The target is a chlorinating enzyme.

Target sequence: MSGVANLIEDPDLRAFEENGVIGPFRLYSPDEAKAMLRRIRIGNQDRSHVLFDNEVNYDRHFDIPELAQHIGHPTIVEKVGKILGPDLLAWRTEFFPKFPGTPGTEWHQVRNYQYATGTAMLQHSTQSDDLPLDITVWTTFTEATRENGCMKFLPGSHRTLYYDESKSITMGRGGQYSSVNAMEDSGSFFGYDFKEFRVDPEWVPPEEEALAMEMQAGQCVIFTARCVHASYPNTTQRSTRFAIASRYVPTEVKVYPGWPSFEAHGGYFDLTHYGAVLVAGQDTYGHNKIRSTDNRGRPFPHHTVAAAAR

Starting minibinder: MIVLKPLGEFTPEQLAKLHPEDAEQVRKLKPGQSFEYIDENDNGATKVVYRDKEGTKYLYFPQAA

Computed backbone of the complex, before any changes:
């Protein structure tokens, strides 16, 4: 009972179990976050590696050292490890810029990313829908406010299936990405109308219950994509909101299992050189490609999360 | 869709106000290249500097169409 009592006493884990979203948490000072964003944008200019033979900014942590260090940030690994366990893969990073005038993202809920191609990108051996398959750490490198497009959540909504991704074969098409930046906030989620995925077509997300996640530069929010979420429009005249998501699964979860490539979001993604990054613990399953170094041979951070001594 | 609103020629006075790392990227621009930065002196607005074939640099402001 002592190990169970310790888990129950963790306020972050209790809040996550209740709400499906926790935060904000400080990762960097505002000055550090601004410097990081500057260097990330500079590093993003070189897209010569075959992994990036498209205009989408997935997995730039293989080329950009600041992102490579970010995905293994000690605070991230500690907090995500309490939710998912000690053996952690980072399986995607992606950019979320929101320029002045950009509309908000619709309310949506994601379990395994089946909506994008019609086939689940994340698969695991368990049959339980109670287990989180995927944890997102959304870190803002600018301020994120209601006015410039911060995220919003429906706390507790992770407990109920509101959106059925299996309808994806009859819905949606990829969005358009600009050559300068990938724009995932172009209104609908990459051209998909998530209202068409609703299990109950008469259910309307209760806007009055929305939790606006306003954050300072260098703060993050941690959530399961099963928590119904969205973002506000950027109604400012000048202020860009720029955030980066890093996404995590336990080593049990298969990522793109057996896929050589996929097409989504108006682009083609060659997975030949792709691998998940083991940021904590051990990979005892052996069913994912693992990258221990980035495209320049630099090692990714790796942590040993204290295993339960029982 | 993001469009680039023109803000006129990029000036030596504007270059002097950039963070040194951003300024170095602007100095390195070759004709036909652009560089994107966050302007802390303009409420966090994103700016793009483009160098044309003649070597003249222009400033742009990306925004939703």
């Amino acid at each position: 009972m002592s190990g169970v009592a310790n888990l129950i006493e963790d306020p972050d884990l209790r809040a996550f179990e209740e709400n499906g979203v926790i935060g904000p948490f400080r990762l960097y000072s505002p000055d550090e976050a601004k410097a990081m964003l500057r260097r990330i944008r500079i590093g993003n200019q070189d897209r010569s590696h075959v992994l990036f033979d498209n205009e989408v900014n997935y997995d730039r942590h293989f080329d950009i050292p600041e992102l490579a260090q970010h995905i293994g940030h000690p605070t991230i690994v500690e907090k995500v490890g309490k939710i998912l366990g000690p053996d952690l893969l980072a399986w995607r990073t992606e950019f979320f810029p929101k320029f002045p005038g950009t509309p908000g993202t619709e309310w949506h809920q994601v379990r395994n990313y089946q909506y994008a191609t019609g086939t689940a990108m994340l698969q695991h051996s368990t049959q339980s829908d109670d287990l989180p398959l995927d944890i997102t750490v959304w870190t803002t490198f600018t301020e994120a406010t209601r006015e410039n497009g911060c995220m919003k959540f429906l706390p507790g909504s992770h407990r109920t299936l509101y959106y059925d991704e299996s309808k994806s074969i009859t819905m949606g098409r990829g969005g358009q990405y600009s050559s300068v930046n990938a724009m995932e906030d172009s209104g609908s989620f990459f051209g998909y109308d998530f209202k068409e995925f609703r299990v109950d077509p008469e259910w309307v997300p209760p806007e009055e219950e929305a939790l606006a996640m306003e954050m300072q530069a260098g703060q993050c929010v941690i959530f399961t994509a099963r928590c119904v979420h969205a973002s506000y429009p950027n109604t400012t005249q000048r202020s860009t909101r720029f955030a980066i998501a890093s996404r995590y699964v336990p080593t049990e979860v298969k990522v793109y299992p057996g896929w050589p490539s996929f097409e989504a979001h108006g682009g083609y993604f060659d997975l030949t050189h792709y691998g998940a990054v083991l940021v904590a613990g051990q990979d005892t399953y052996g069913h994912n490609k693992i990258r221990s170094t980035d495209n320049r041979g630099r090692p990714f951070p790796h942590h040993t999360v204290a295993a339960a001594a029982r | 869709m993001i469009v680039l609103k023109p803000l006129g020629e990029f000036t030596p006075e504007q270059l002097a106000k950039l963070h040194p790392e951003d300024a170095e990227q602007v100095r390195k621009l070759k004709p036909g290249q652009s560089f994107e930065y966050i302007d802390e002196n303009d409420n966090g607005a994103t700016k793009v500097v483009y160098r044309d074939k003649e070597g003249t640099k222009y400033l742009y402001f990306p925004q939703a169409a």

All structures and effects on binding described here are computed predictions, not measurements.

## Step 1: His19 and Gly44

Q: What happens when the binder has aspartate in place of His19 and asparagine in place of Gly44?

A: Predicted affinity is lower, so the starting design remains the parent. Asp19 trades histidine's hydrogen bond to target Arg38 for a salt bridge, but Asn44 loses glycine's backbone hydrogen bond to target Thr240. That loss may outweigh the new charge pair.

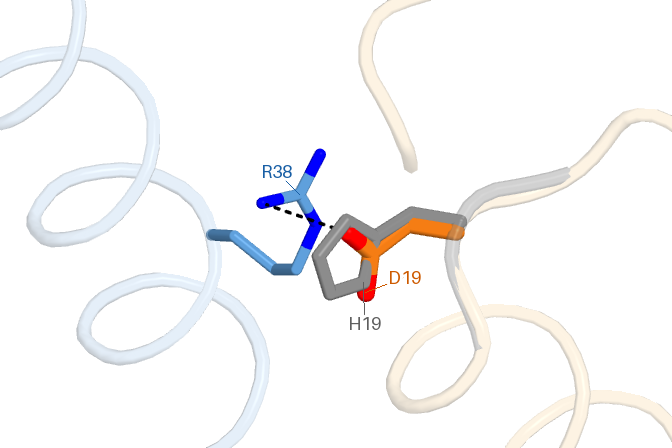
Aspartate in place of His19 beside target Arg38, with the old side chain gray, the new one orange and the target blue. Throughout, dashed lines are the polar contacts of just the one model drawn; some don't hold up in repeat predictions, and the text doesn't count them.

## Step 2: Phe61

Q: How does methionine in place of Phe61 fare?

A: It gives higher predicted affinity and is kept. The ring lay against target Pro100 and Arg238, whereas methionine retains only Arg238. On the binder's third strand, Gly44 and Ala45 gain backbone hydrogen bonds to target Thr240 and Arg238 respectively, so the flexible side chain may let that strand settle better.

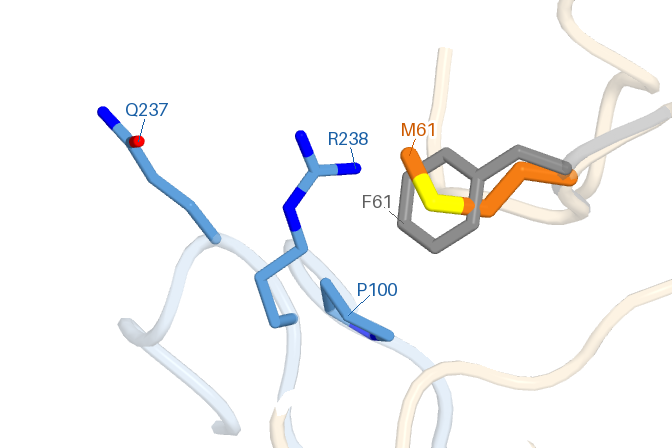
Methionine in place of Phe61, with target Pro100, Gln237 and Arg238.

## Step 3: Asp22, Ile38 and Gln63

Q: What about tyrosine in place of Asp22, tryptophan in place of Ile38 and lysine in place of Gln63?

A: Predicted affinity is higher, and all three carry forward. Where isoleucine only grazed the target, tryptophan rests against its Lys34, Leu37 and Thr142. Tyr22 still touches target Arg38 but gives up the salt bridge, and position 63 stays peripheral. The large indole plausibly helps, though this step cannot separate the swaps.

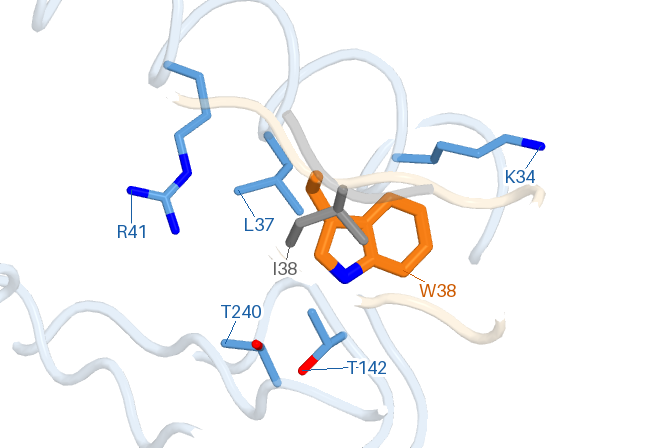
Tryptophan in place of Ile38, with target Lys34, Leu37, Arg41, Thr142 and Thr240.

## Step 4: Glu40 and Asn43

Q: What comes of aspartate in place of Glu40 and glutamate in place of Asn43, both in a binder loop?

A: Predicted affinity is about the same, and the parent stays. The shorter Asp40 loses the salt bridge to target Lys34, while Glu43 lies against target Arg238 as asparagine did. Either that bridge matters little or the swaps offset each other.

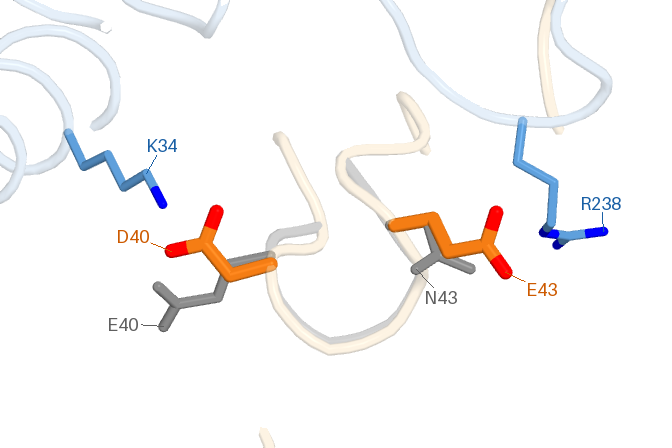
Aspartate in place of Glu40 and glutamate in place of Asn43, with target Lys34 and Arg238.

## Step 5: Tyr22, Trp38 and Pro62

Q: How does the binder do with glutamate in place of Tyr22, methionine in place of Trp38 and lysine in place of Pro62?

A: Little changes in predicted affinity, so none is kept. Positions 22 and 62 still meet target Arg38 and Phe99 respectively. Methionine holds on to target Leu37 and Thr142 and exchanges Lys34 for Thr240, perhaps preserving enough packing.

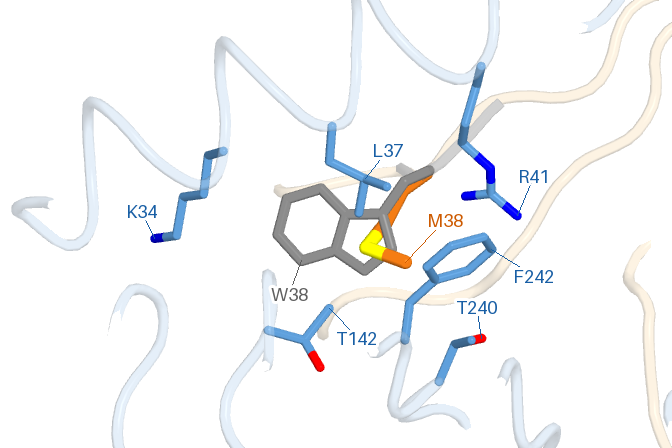
Methionine in place of Trp38, with target Lys34, Leu37, Arg41, Thr142, Thr240 and Phe242.

## Step 6: Tyr22, Asp42 and Pro62

Q: What follows from methionine in place of Tyr22, tyrosine in place of Asp42 and tyrosine in place of Pro62?

A: Predicted affinity is far lower, and the parent stands. The variant cannot be placed reliably on the target, so its contacts are unknown. Removing Asp42's salt bridge to target Arg238 is one possible cause.

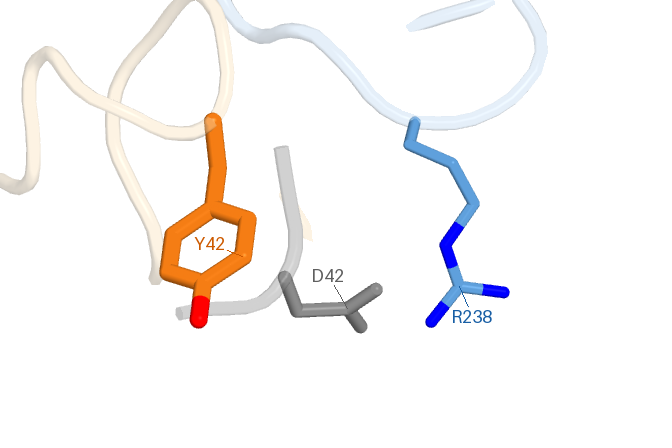
Tyrosine in place of Asp42, overlaid on the parent's pose beside target Arg238.

## Step 7: Asp42 and Met61

Q: What about methionine in place of Asp42 with tryptophan in place of Met61?

A: The pair has much lower predicted affinity and is dropped. Trp61 still touches target Arg238, but Met42 forfeits the salt bridge to it and finds no stable partner. Binder Glu40 also switches from target Lys34 to Arg38. An acid at 42 looks valuable, although the bulk at 61 may share the blame.

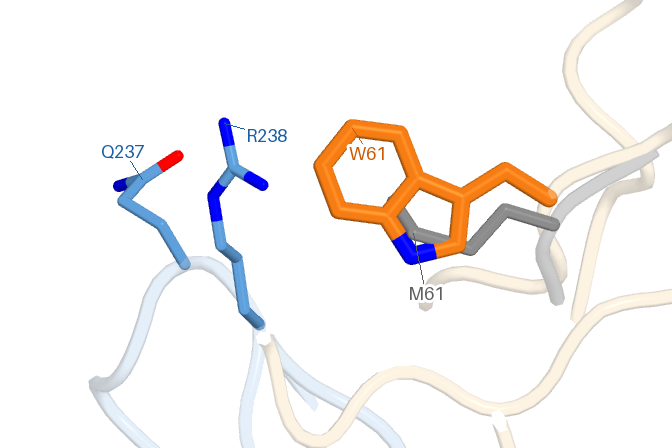
Tryptophan in place of Met61, with target Gln237 and Arg238.

## Step 8: Thr46 and Pro62

Q: What happens with aspartate in place of Thr46 and lysine in place of Pro62?

A: Predicted affinity is higher, making this the new parent. Threonine hydrogen-bonded to target Thr240; aspartate instead rests against it and forms a salt bridge with target Arg41. Both swapped positions still touch target Phe99, and binder Trp38 gains packing against Thr240 and a hydrogen bond to its backbone. The new charge pair on this basic surface is a likely contributor.

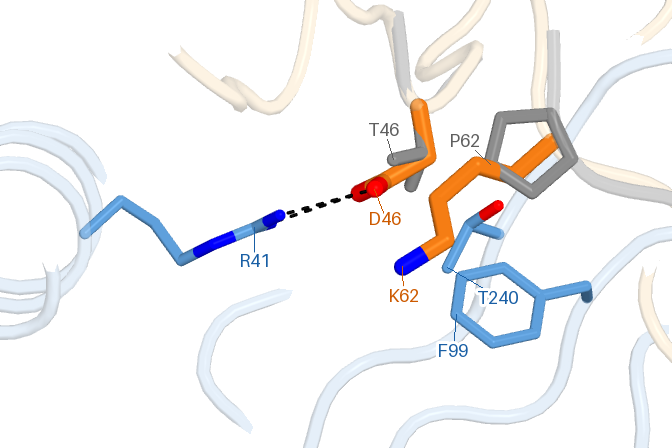
Aspartate in place of Thr46 and lysine in place of Pro62, with target Arg41, Phe99 and Thr240.

## Step 9: Trp38

Q: What does methionine in place of Trp38 do alone?

A: It lowers predicted affinity, so tryptophan stays. Methionine keeps target Leu37, Thr142 and Thr240 and even reaches Phe242, but cannot donate the indole's hydrogen bond to the Thr240 backbone. The parent in step 5 lacked that bond, which may explain why methionine was tolerated there.

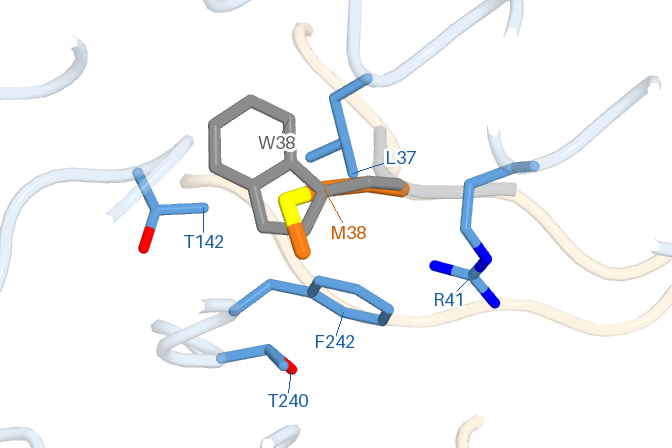
Methionine in place of Trp38, with target Leu37, Arg41, Thr142, Thr240 and Phe242.

## Step 10: Ile2, Tyr22 and Trp38

Q: How do threonine in place of Ile2, aspartate in place of Tyr22 and methionine in place of Trp38 fare?

A: Together they give lower predicted affinity and are discarded. Thr2 still meets target Phe99, while Asp22 keeps target Arg38 but loses Ile42. Met38 again lacks the hydrogen bond to target Thr240, which could suffice to explain the decline.

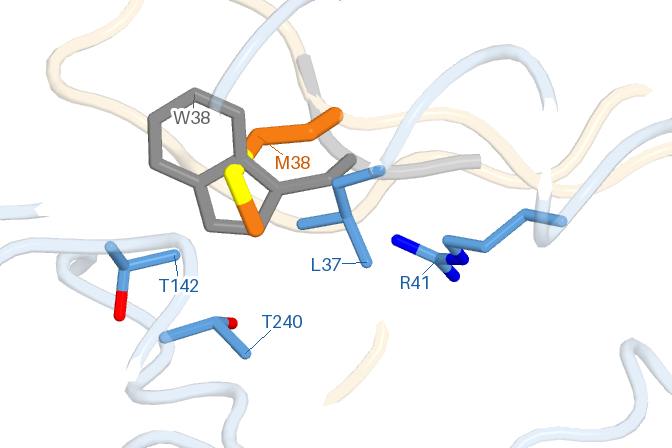
Methionine in place of Trp38, with target Leu37, Arg41, Thr142 and Thr240.

## Step 11: Ala45

Q: What is the effect of tyrosine in place of Ala45?

A: Predicted affinity is far lower, and alanine stays. It only brushes target Arg238, and the variant has no dependable placement to compare. A large ring may disrupt how this strand sits against the target loop.

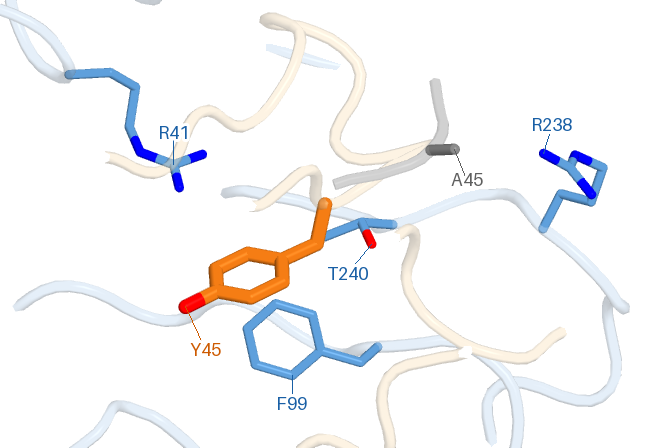
Tyrosine in place of Ala45, overlaid on the parent's pose with target Arg41, Phe99, Arg238 and Thr240.

## Step 12: Glu40 and Gly44

Q: What about lysine in place of Glu40 and glutamine in place of Gly44?

A: The result is much lower predicted affinity, and neither is kept. With the bound arrangement uncertain, any explanation rests on the parent: lysine would face the like charge of target Lys34, and glutamine might disturb the backbone bond to target Thr240, also lost with asparagine in step 1.

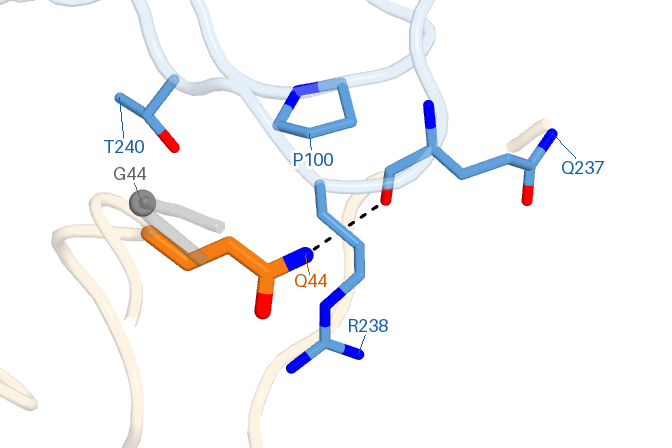
Glutamine in place of Gly44, with target Pro100, Gln237, Arg238 and Thr240.

## Step 13: Phe35 and Trp38

Q: What comes of glutamine in place of Phe35 and asparagine in place of Trp38, on the second strand?

A: Predicted affinity is lower, leaving the parent unchanged. Gln35 hydrogen-bonds to the backbone of target Arg41 but loses target Gln45, and Asn38 reaches only target Leu37. Binder Gly44 also loses its backbone pairing with target Thr240. Smaller polar groups seem to cover this surface less well than the rings.

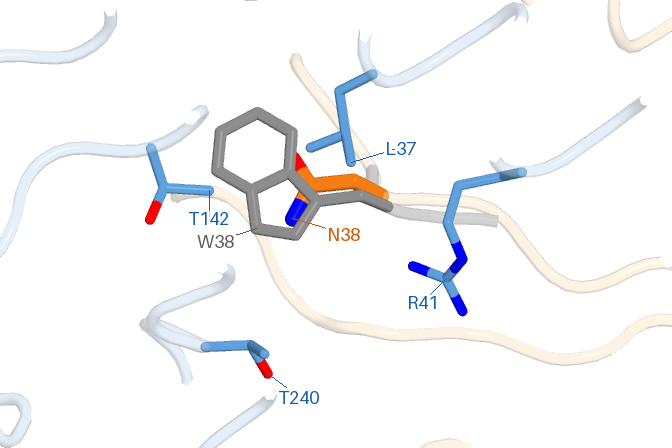
Asparagine in place of Trp38, with target Leu37, Arg41, Thr142 and Thr240.

## Step 14: Glu21, Gln25 and Asp46

Q: How does the binder do with isoleucine in place of both Glu21 and Gln25, plus serine in place of Asp46?

A: Its predicted affinity is far lower, so the parent remains. Both isoleucines touch target Ile42, and serine hydrogen-bonds to target Thr240. That apparently cannot make up for the lost salt bridges, from Glu21 to target Arg38 and Arg39 and from Asp46 to target Arg41.

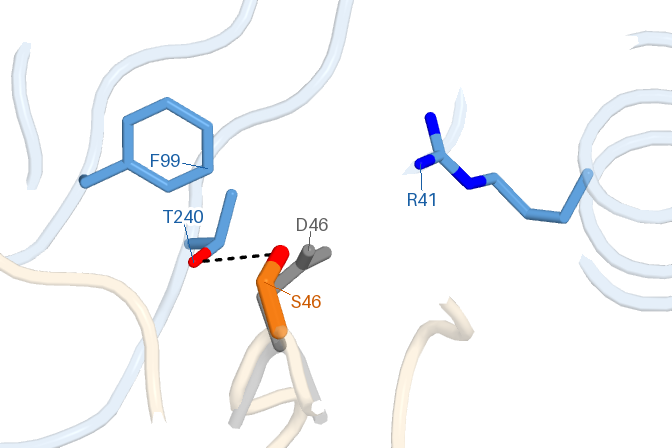
Serine in place of Asp46, with target Arg41, Phe99 and Thr240.

## Step 15: Asp46, Lys47 and Met61

Q: What follows from leucine in place of Asp46 and aspartate in place of both Lys47 and Met61?

A: Predicted affinity is much lower, and the swaps are dropped. Leucine loses the salt bridge to target Arg41 and the contact with target Phe99. Lys47's like charge near target Arg238 disappears, but so does Met61's packing there, and neither new aspartate finds a lasting partner. Where an acid sits seems to matter more than net charge.

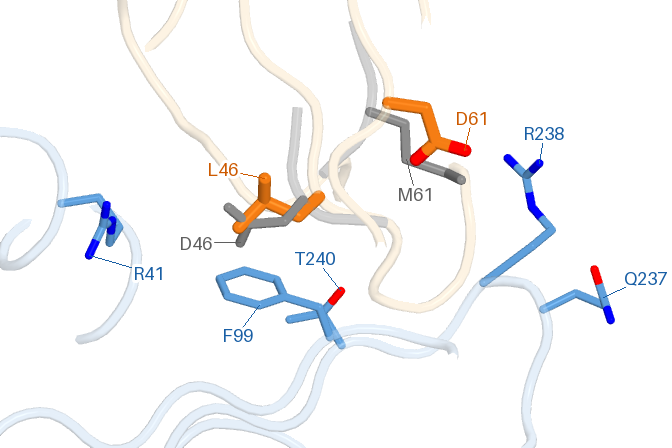
Leucine in place of Asp46 and aspartate in place of Met61, with target Arg41, Phe99, Gln237, Arg238 and Thr240.

## What the target wants

The best design comes from step 8, with far higher predicted affinity than the start. It carries Tyr22, Trp38, Asp46, Met61, Lys62 and Lys63.

Final sequence: MIVLKPLGEFTPEQLAKLHPEYAEQVRKLKPGQSFEYWDENDNGADKVVYRDKEGTKYLYMKKAA

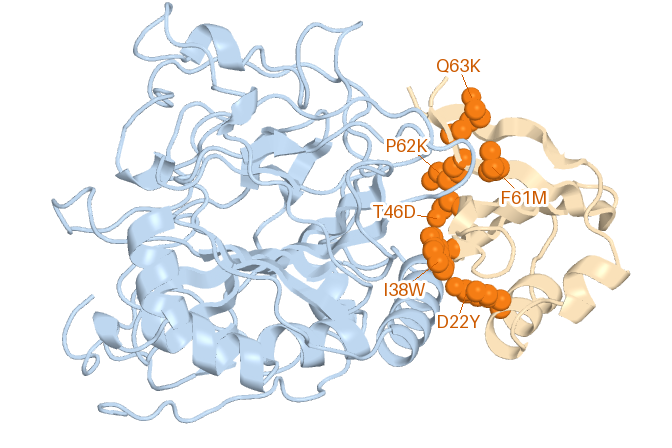
The final complex, with the target pale blue, the binder pale orange and side chains that differ from the start as orange spheres.

The predictions favor binder acids that reach the target's basic residues: Glu21 to Arg38 and Arg39, Asp42 to Arg238, and Glu36 and Asp46 to Arg41. None was tested alone, and Glu40's bridge to target Lys34 may be dispensable.

They also favor tryptophan at binder position 38, which combines broad packing with a hydrogen bond, and methionine over phenylalanine at 61. Binder Tyr22 and Phe35 cover target Ile42, while Ile2 and Lys62 lie against target Phe99. Small residues at 44 and 45 appear to suit the backbone pairing with target Thr240.

The changes to avoid, by these predictions, are enlarging Gly44 or Ala45, exchanging the second strand's aromatic rings for smaller polar groups, and removing the acids that pair with the target's arginines.